Tuning a minibinder against a SnoaL-like domain protein

The target is a SnoaL-like domain protein from Rhodobacterales: MHSLTGAFAAALSLATASLALADPASNSAKGAHAAYLAAINSNDLTQFLETVTDDIVFIAPDSPVMSGKGEVGPWVAGYFAAVETHWDKRSEEFVVSGGWAFERYAYVATDTMRESGETLTSTGHGVNIYRLEDDGVWRVARDIWVSGPVAQQEVSLLAGCAGGVGPC

The starting design is a helical minibinder of 63 residues: MSALRAAYEATRDYVERHLPDSPLLRDLIEKVDPDDIRSTAAMFSRFHGEQGRRIARALLRSQ

Computed backbone of the complex, before any changes:
Amino acid sequence: MHSLTGAFAAALSLATASLALADPASNSAKGAHAAYLAAINSNDLTQFLETVTDDIVFIAPDSPVMSGKGEVGPWVAGYFAAVETHWDKRSEEFVVSGGWAFERYAYVATDTMRESGETLTSTGHGVNIYRLEDDGVWRVARDIWVSGPVAQQEVSLLAGCAGGVGPC
Amino acid sequence: MSALRAAYEATRDYVERHLPDSPLLRDLIEKVDPDDIRSTAAMFSRFHGEQGRRIARALLRSQ
């Protein structure tokens, strides 16, 4: 005949599930800046397009405005195929407000021609606009830039020891 | 011309696979000759702005 029941204590261990922090590159606006720059510098179109919104807008110097991945994708594909590109960028201003952010940046772009090995350099300033998307990922929604001179100090910070002007 | 043909083919293959309704696919097929460095340079000058003009000049210098 019976009995009895030892107490069935399920110890509910609220072990902190280690919430693996999402890659900072994609779960914050500053993370999206880092991911976008890394994707550009990967020279990989698929990686690049993962960092931008479906309604991405590019405004490049002396180019028609490009709207959507249908126009930006081929433009970037052609660029990556013609050159090995490397962009050094420095945020001059970065503001986050709700699900939007904007960044004003300085850049030095160094392009090595895949056909000849010739290196081309350009400099300038731009604006990125970032958006938090429905999947919780921050992406670039706008990239607008102009070519022009950058201050020698900015060039040194972006490109390391620029032109042998002495120690960095 | 192998790097130029590679550039054309990479662009076309991407647009065909991922963006089949892009008007740029039609332009790539109809207006660009990947075996002609002048046609390729003209593409960059037309569609890539200042960066494209620098690329185009560098392509033409490499002849």

The site centres on a target helix carrying Pro74, Trp75, Gly78, Tyr79 and Ala82, flanked by a loop around Asp62 and a stretch from Met113 to Ser122. All structures and binding outcomes here are computed, not measured. Each round mutates the incumbent, the best binder so far.

Round 1 combines A3K, A7E and G49N. Binder Ala7 rests on target Ala81, while the backbones of Ala3 and Gly49 hydrogen bond to target Glu115 and Ser63. How does the variant bind compared with the incumbent?

Prediction: More weakly, with no reliable placement on the target. Larger side chains may crowd these close approaches, but the blame cannot be divided.

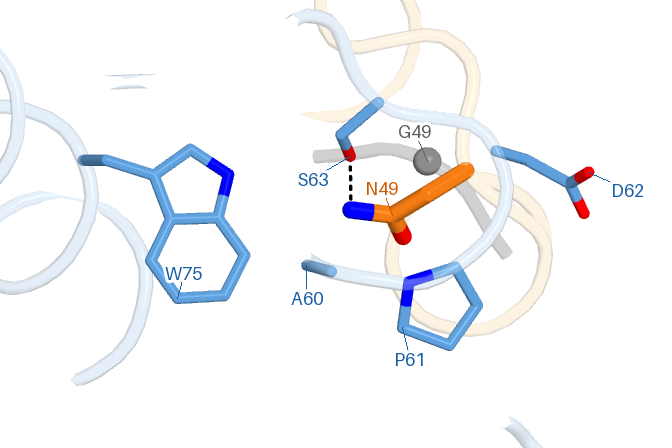
G49N near target Pro61, Ser63 and Trp75; in close-ups, old side chains are gray, new ones orange and target residues blue. The close-ups each come from a single predicted structure, whose polar contacts are dashed; the description keeps to bonds found in a majority of the models.

Round 2 brings S22E, R54Q and A58G. Binder Ser22 grazes target Gly70, Arg54 grazes target Leu120 and Ser122, and Ala58 sits against target Met113 and Leu120. Is this a tighter or a looser binder?

Prediction: Looser, and its position is uncertain. Glycine removes a packing methyl group and tends to destabilize helices, which may contribute.

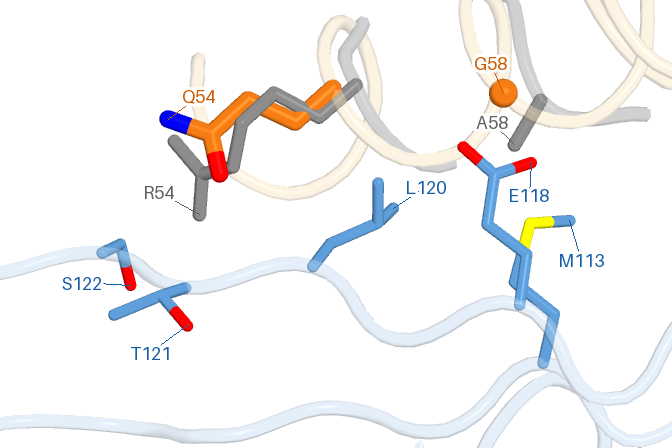
R54Q and A58G near target Met113, Leu120 and Ser122.

Round 3 tries T11F, R12L and H48F. Binder Thr11 touches target Pro74 and Ala77, Arg12 has no lasting partner, and His48 lies against target Trp75, hydrogen bonding to its backbone. Does the association become less stable?

Prediction: No, stability is about the same, so the incumbent stays. Phe11 adds target Gly78, Leu12 remains unengaged, and Phe48 trades the hydrogen bond for packing on target Gly78 and Tyr79. Gains and losses may cancel.

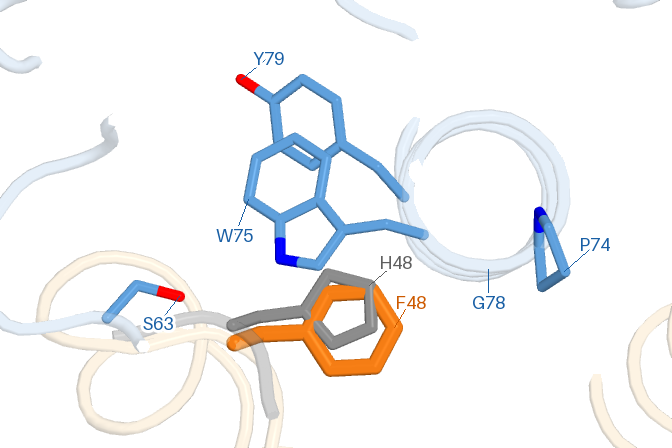
H48F near target Trp75, Gly78 and Tyr79.

Round 4 is F44M, in the binder's third helix, where the ring lies on target Gly78 and Ala82. Does it improve or spoil binding?

Prediction: It improves binding greatly, and Met44 is carried forward. It contacts target Tyr79 and Ala82, while binder Thr40 also reaches Ala82. A flexible hydrophobic chain probably fits this helix surface better than a rigid ring.

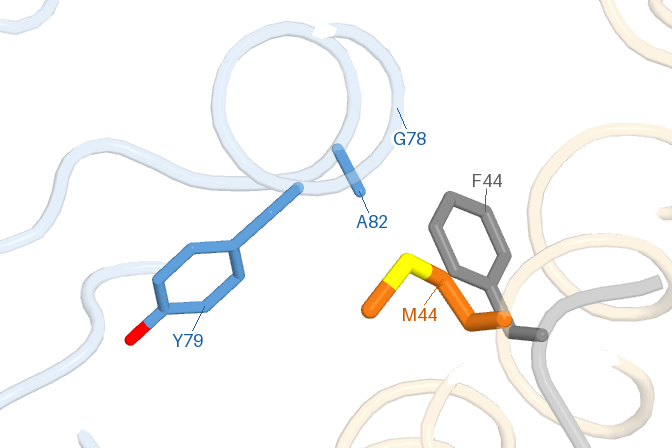
F44M near target Gly78, Tyr79 and Ala82.

Round 5 tests T40Q, a helical turn away, where threonine now leans on target Ala82. How does binding compare?

Prediction: It is weaker. Gln40 only brushes target Ala81 and Ala82, suggesting that the long polar chain misses a contact that compact threonine makes.

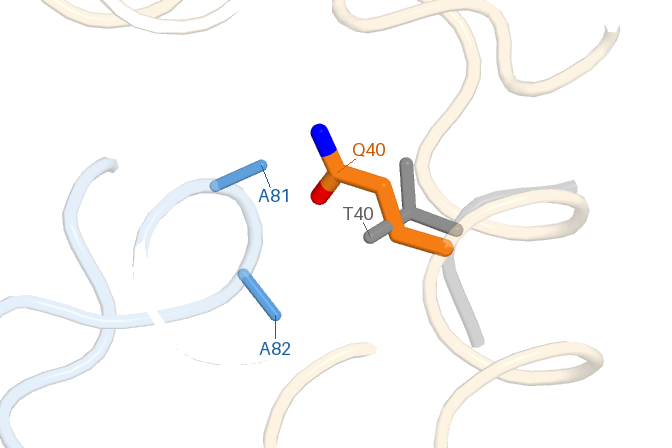
T40Q near target Ala81 and Ala82.

Round 6 makes T40A, shortening the same side chain that touches target Ala82. Tighter or looser?

Prediction: Looser. Ala40 makes no lasting contact. Both replacements also cost binder Ala7 its contact with target Arg114, so threonine may help steady this arrangement.

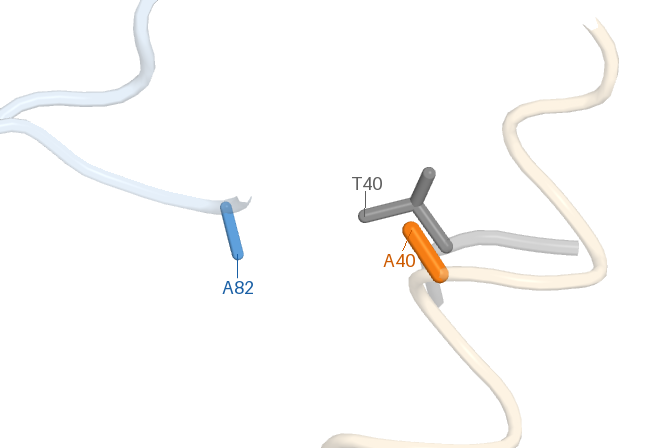
T40A near target Ala82.

Round 7 is M44T, replacing the binder methionine that lies against target Tyr79 and Ala82. Is the association less stable?

Prediction: Yes, much less. Thr44 loses both partners and the binder shifts. Threonine is probably too short to bridge the gap.

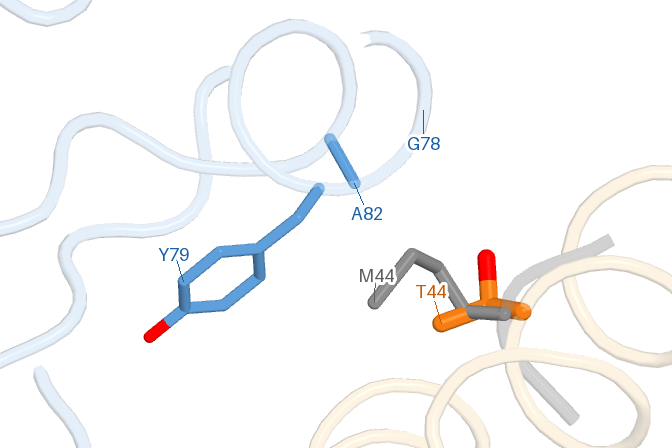
M44T near target Gly78, Tyr79 and Ala82.

Round 8 tries H48N at the end of the binder's third helix, where histidine packs against target Trp75 and bonds to its backbone. Does this help or harm binding?

Prediction: It harms it badly. Asn48 still touches Trp75 but hydrogen bonds to target Trp145 instead, and binder Phe47 also loses its backbone bond to Trp75. The particular partner seems to matter more than simply having a hydrogen bond.

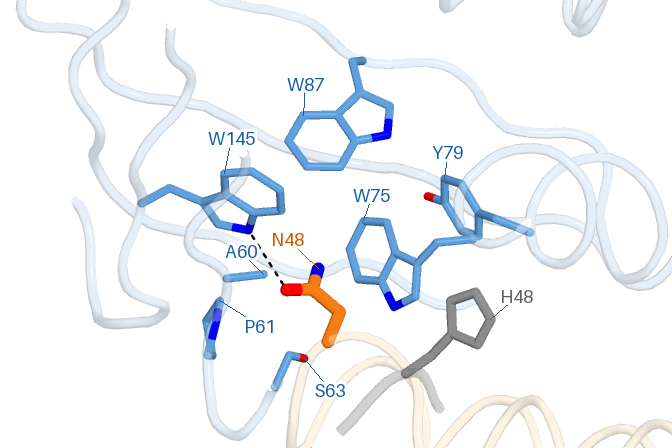
H48N near target Trp75, Tyr79 and Trp145.

Round 9 combines A7P, S22G and F47S. Binder Ala7 touches target Arg114, Ser22 bonds to the backbone of target Gly70, and the Phe47 backbone bonds to target Trp75. How does the variant compare?

Prediction: It binds far more weakly, with no dependable docking. A helix-disrupting proline, a lost hydroxyl and a lost aromatic ring are all plausible causes.

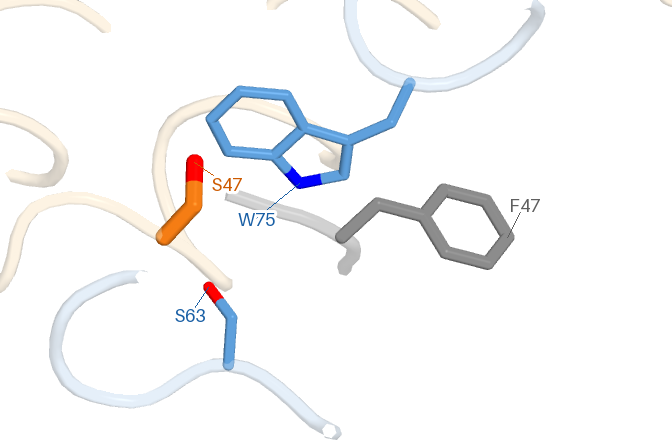
F47S near target Ser63 and Trp75, with the variant overlaid on the earlier pose.

Round 10 tests H48F alone, again replacing the binder histidine that touches and bonds to target Trp75. Is it tighter or looser?

Prediction: Much looser. Phe48 packs widely, against target Ala60, Trp75, Tyr79, Trp87 and Trp145, but cannot make histidine's hydrogen bond. Round 3 tolerated this mutation alongside others and before Met44, so its cost apparently depends on context.

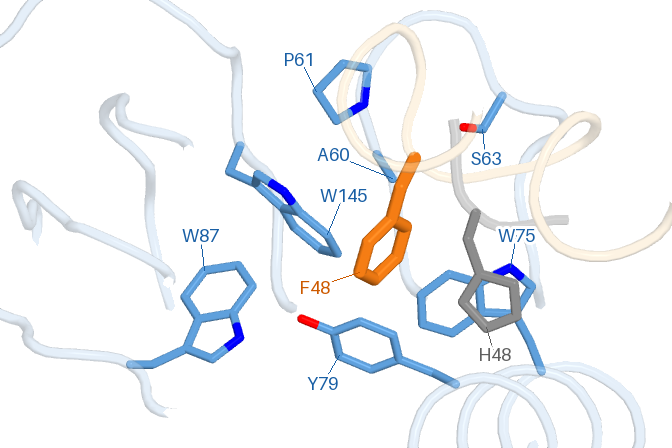
H48F near target Trp75, Tyr79, Trp87 and Trp145, with the old binder overlaid on the new pose.

Round 11 is Y14F, in the binder's first helix, where tyrosine meets target Leu45, Thr46 and Leu49. Does it destabilize the association?

Prediction: Yes, greatly. Phe14 keeps the leucines but loses Thr46. The hydroxyl may help seat the ring, though this small change in contacts hardly explains so large a loss.

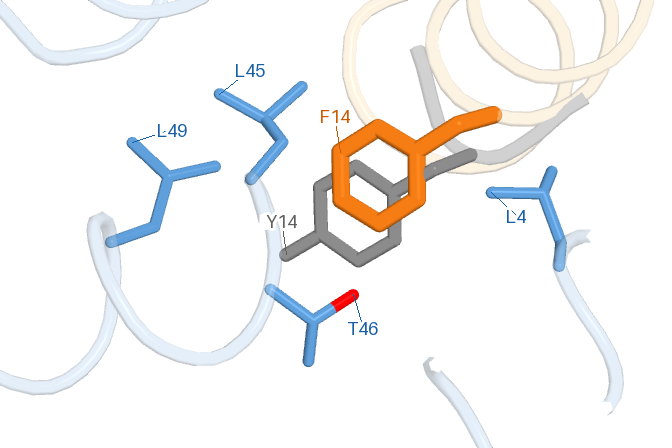
Y14F near target Leu45, Thr46 and Leu49.

Round 12 makes M44K at the binder position facing target Tyr79 and Ala82. Does it improve or spoil binding?

Prediction: It spoils it severely, leaving no trustworthy placement. Lysine has methionine's reach, but its charge probably suits this nonpolar patch poorly.

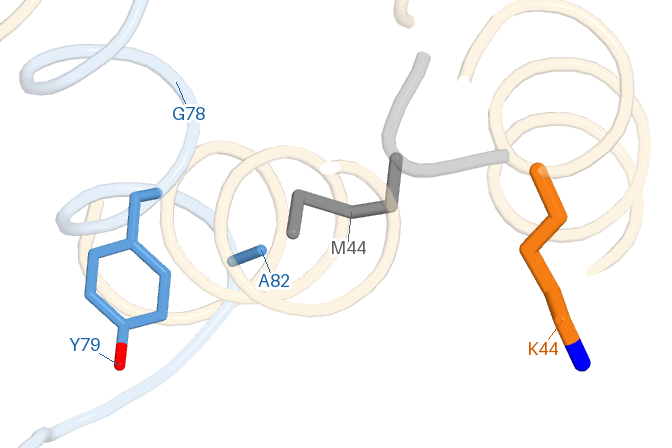
M44K near target Tyr79 and Ala82, with the variant overlaid on the earlier pose.

Round 13 tries L19N in the loop after the binder's first helix, where leucine rests against target Lys69. How does binding compare?

Prediction: It is far tighter, and Asn19 joins the incumbent. Asparagine has no steady partner, but the binder moves, bringing Ala7 onto target Gly78 and Ala82 and Ala10 onto target Ala77. The benefit looks indirect: losing leucine may let the first helix settle differently.

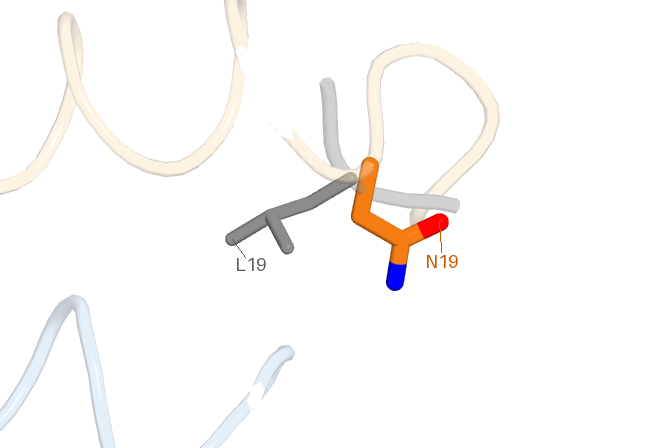
L19N, with the old binder overlaid on the new pose and no target residue near enough to draw.

Round 14 brings A10P, Y14V and L24H. Binder Ala10 touches target Ala77, Tyr14 spans target Leu45, Leu49, Gly73 and Pro74, and Leu24 meets target Pro74. Tighter or looser?

Prediction: Much looser, with the binder displaced. Pro10 loses contact, Val14 reaches only target Leu45 and Thr46, and His24 touches target Pro74 and Trp75. The proline and the missing ring are likely suspects, though neither is isolated.

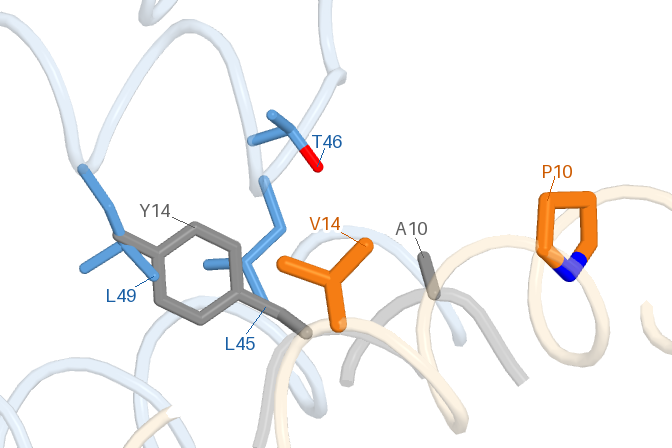
Y14V and A10P with target Leu45, Thr46 and Leu49, the old binder overlaid on the new pose.

Round 15 is H48Y. The binder histidine now lies against target Trp75, Gly78 and Tyr79, still bonded to the Trp75 backbone. Is the association less stable?

Prediction: Yes, by a wide margin. Tyr48 loses that bond and Tyr79, and binder Phe47 stops packing against target Pro74 and Trp75. Tyrosine's hydroxyl is probably too far out to stand in for histidine's nitrogen.

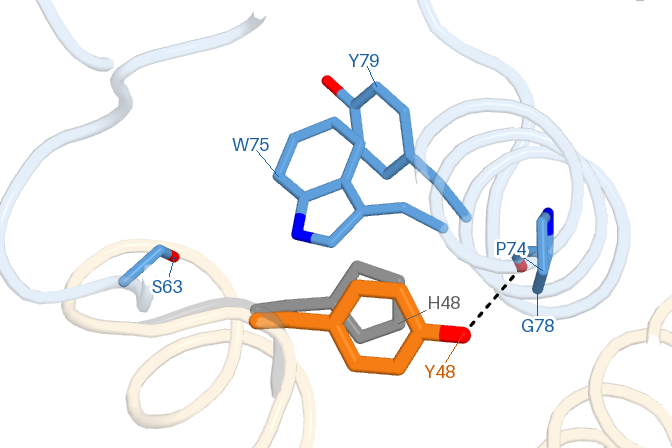
H48Y near target Trp75, Gly78 and Tyr79.

Round 16 combines T11I, V15T and T40Q. Binder Thr11 and Val15 both touch target Pro74, while Thr40 no longer has a steady partner. Does the set help or harm binding?

Prediction: It helps, and all three are carried forward. Ile11 covers target Pro74 and Gly78, Thr15 just grazes Pro74, and Gln40 stays clear. Binder Asn19 and Ser22 gain hydrogen bonds to target Gly70 and Glu71. No single mutation can claim the credit, but T40Q may be tolerable now because threonine had no contact left to lose.

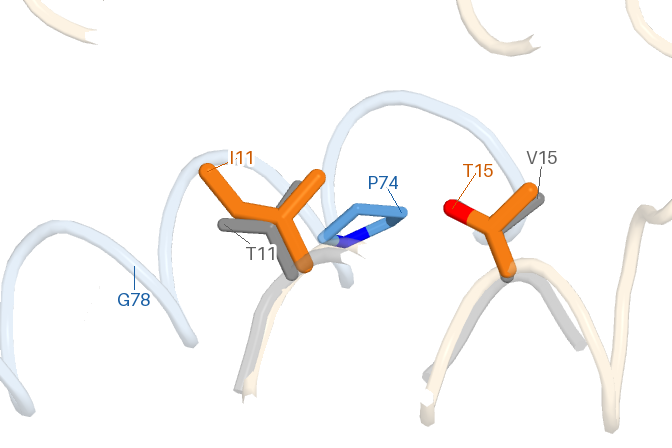
T11I and V15T near target Pro74 and Gly78.

Round 17 tests A3E near the binder's N-terminus, where alanine touches target Glu115 and bonds to it through the backbone. How does the variant bind?

Prediction: Far more weakly. Glu3 disengages, and the shifted first helix loses contacts with target Ala77 and Gly78. Extra bulk may be unwelcome here, compounded by repulsion from Glu115.

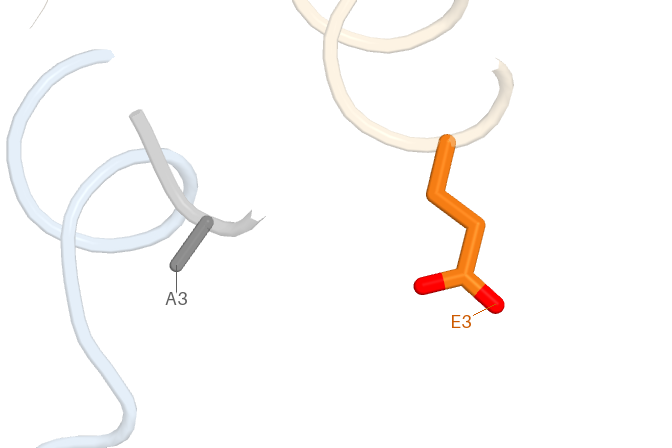
A3E, with the old binder overlaid on the new pose and no target residue near enough to draw.

Round 18 makes R54L in the binder's fourth helix. Arginine now lies along target Leu120 and hydrogen bonds to target Ser122 and the Thr121 backbone. Tighter or looser?

Prediction: Neither; affinity roughly matches the incumbent, which stays. Leu54 only skims Leu120. The lost bonds may be worth little because water competes for them.

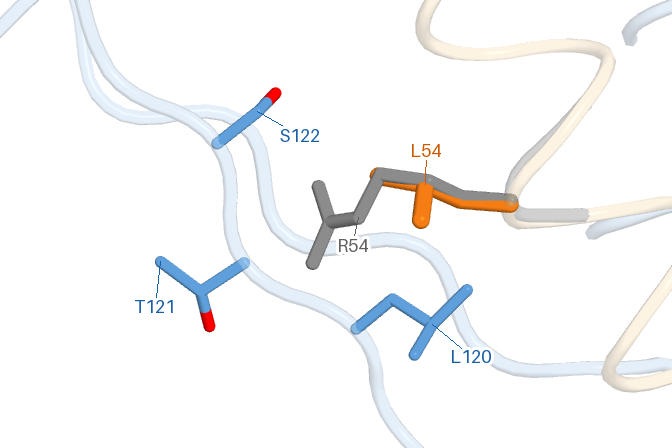
R54L near target Leu120, Thr121 and Ser122.

Round 19 tries I11L, H48T and R54D. Binder Ile11 covers target Pro74 and Gly78, His48 holds target Trp75, Gly78 and Tyr79, and Arg54 meets target Leu120, Thr121 and Ser122. Does the association become less stable?

Prediction: Yes, far less, and no convincing complex emerges. Earlier rounds point to losing His48, although the other mutations may contribute.

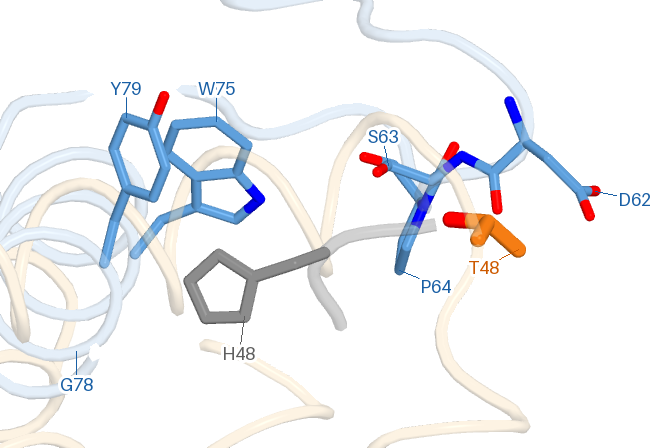
H48T near target Trp75, Gly78 and Tyr79, with the variant overlaid on the earlier pose.

The best design comes from round 16 and carries T11I, V15T, L19N, T40Q and F44M. It has a confidently modelled interface and is predicted to bind far better than the start.

Its sequence is: MSALRAAYEAIRDYTERHNPDSPLLRDLIEKVDPDDIRSQAAMMSRFHGEQGRRIARALLRSQ

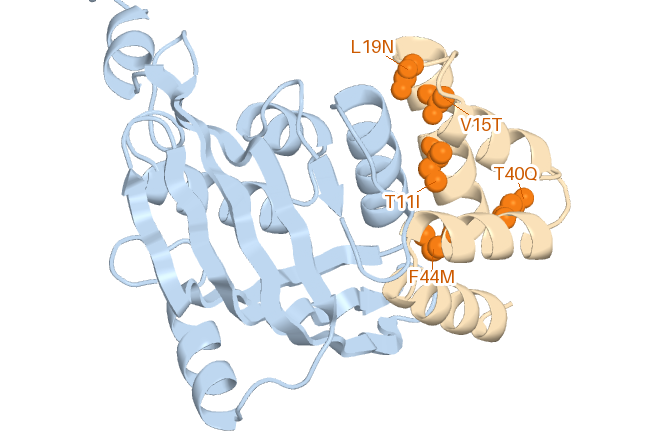
The final complex, with the target pale blue, the binder pale orange and side chains that differ from the start as orange spheres.

So what does this target want? The predictions favor a close fit around its Pro74 to Ala82 stretch. On the binder, that means histidine at 48 to bond with the target's Trp75 backbone, a long, flexible, uncharged side chain at 44, and tyrosine at 14 against target Leu45 and Leu49. Asparagine is favored over leucine at 19. Small residues at 3, 7 and 10 and isoleucine at 11 fit the best model, though they are less well tested individually.

Other contacts in that model were never probed alone: binder Phe47 against target Met66, Pro74 and Trp75, hydrophobic Ile55, Ala58 and Leu59 around target Met113, and salt bridges from binder Arg53 and Arg61 to target Asp62 and Glu118. Position 54 tolerates leucine, and the preference at 40 seems to depend on the pose. The predictions argue against replacing His48, removing the Tyr14 hydroxyl, putting a short, charged or aromatic residue at 44, placing glutamate at 3 and, more tentatively, adding proline to the first helix.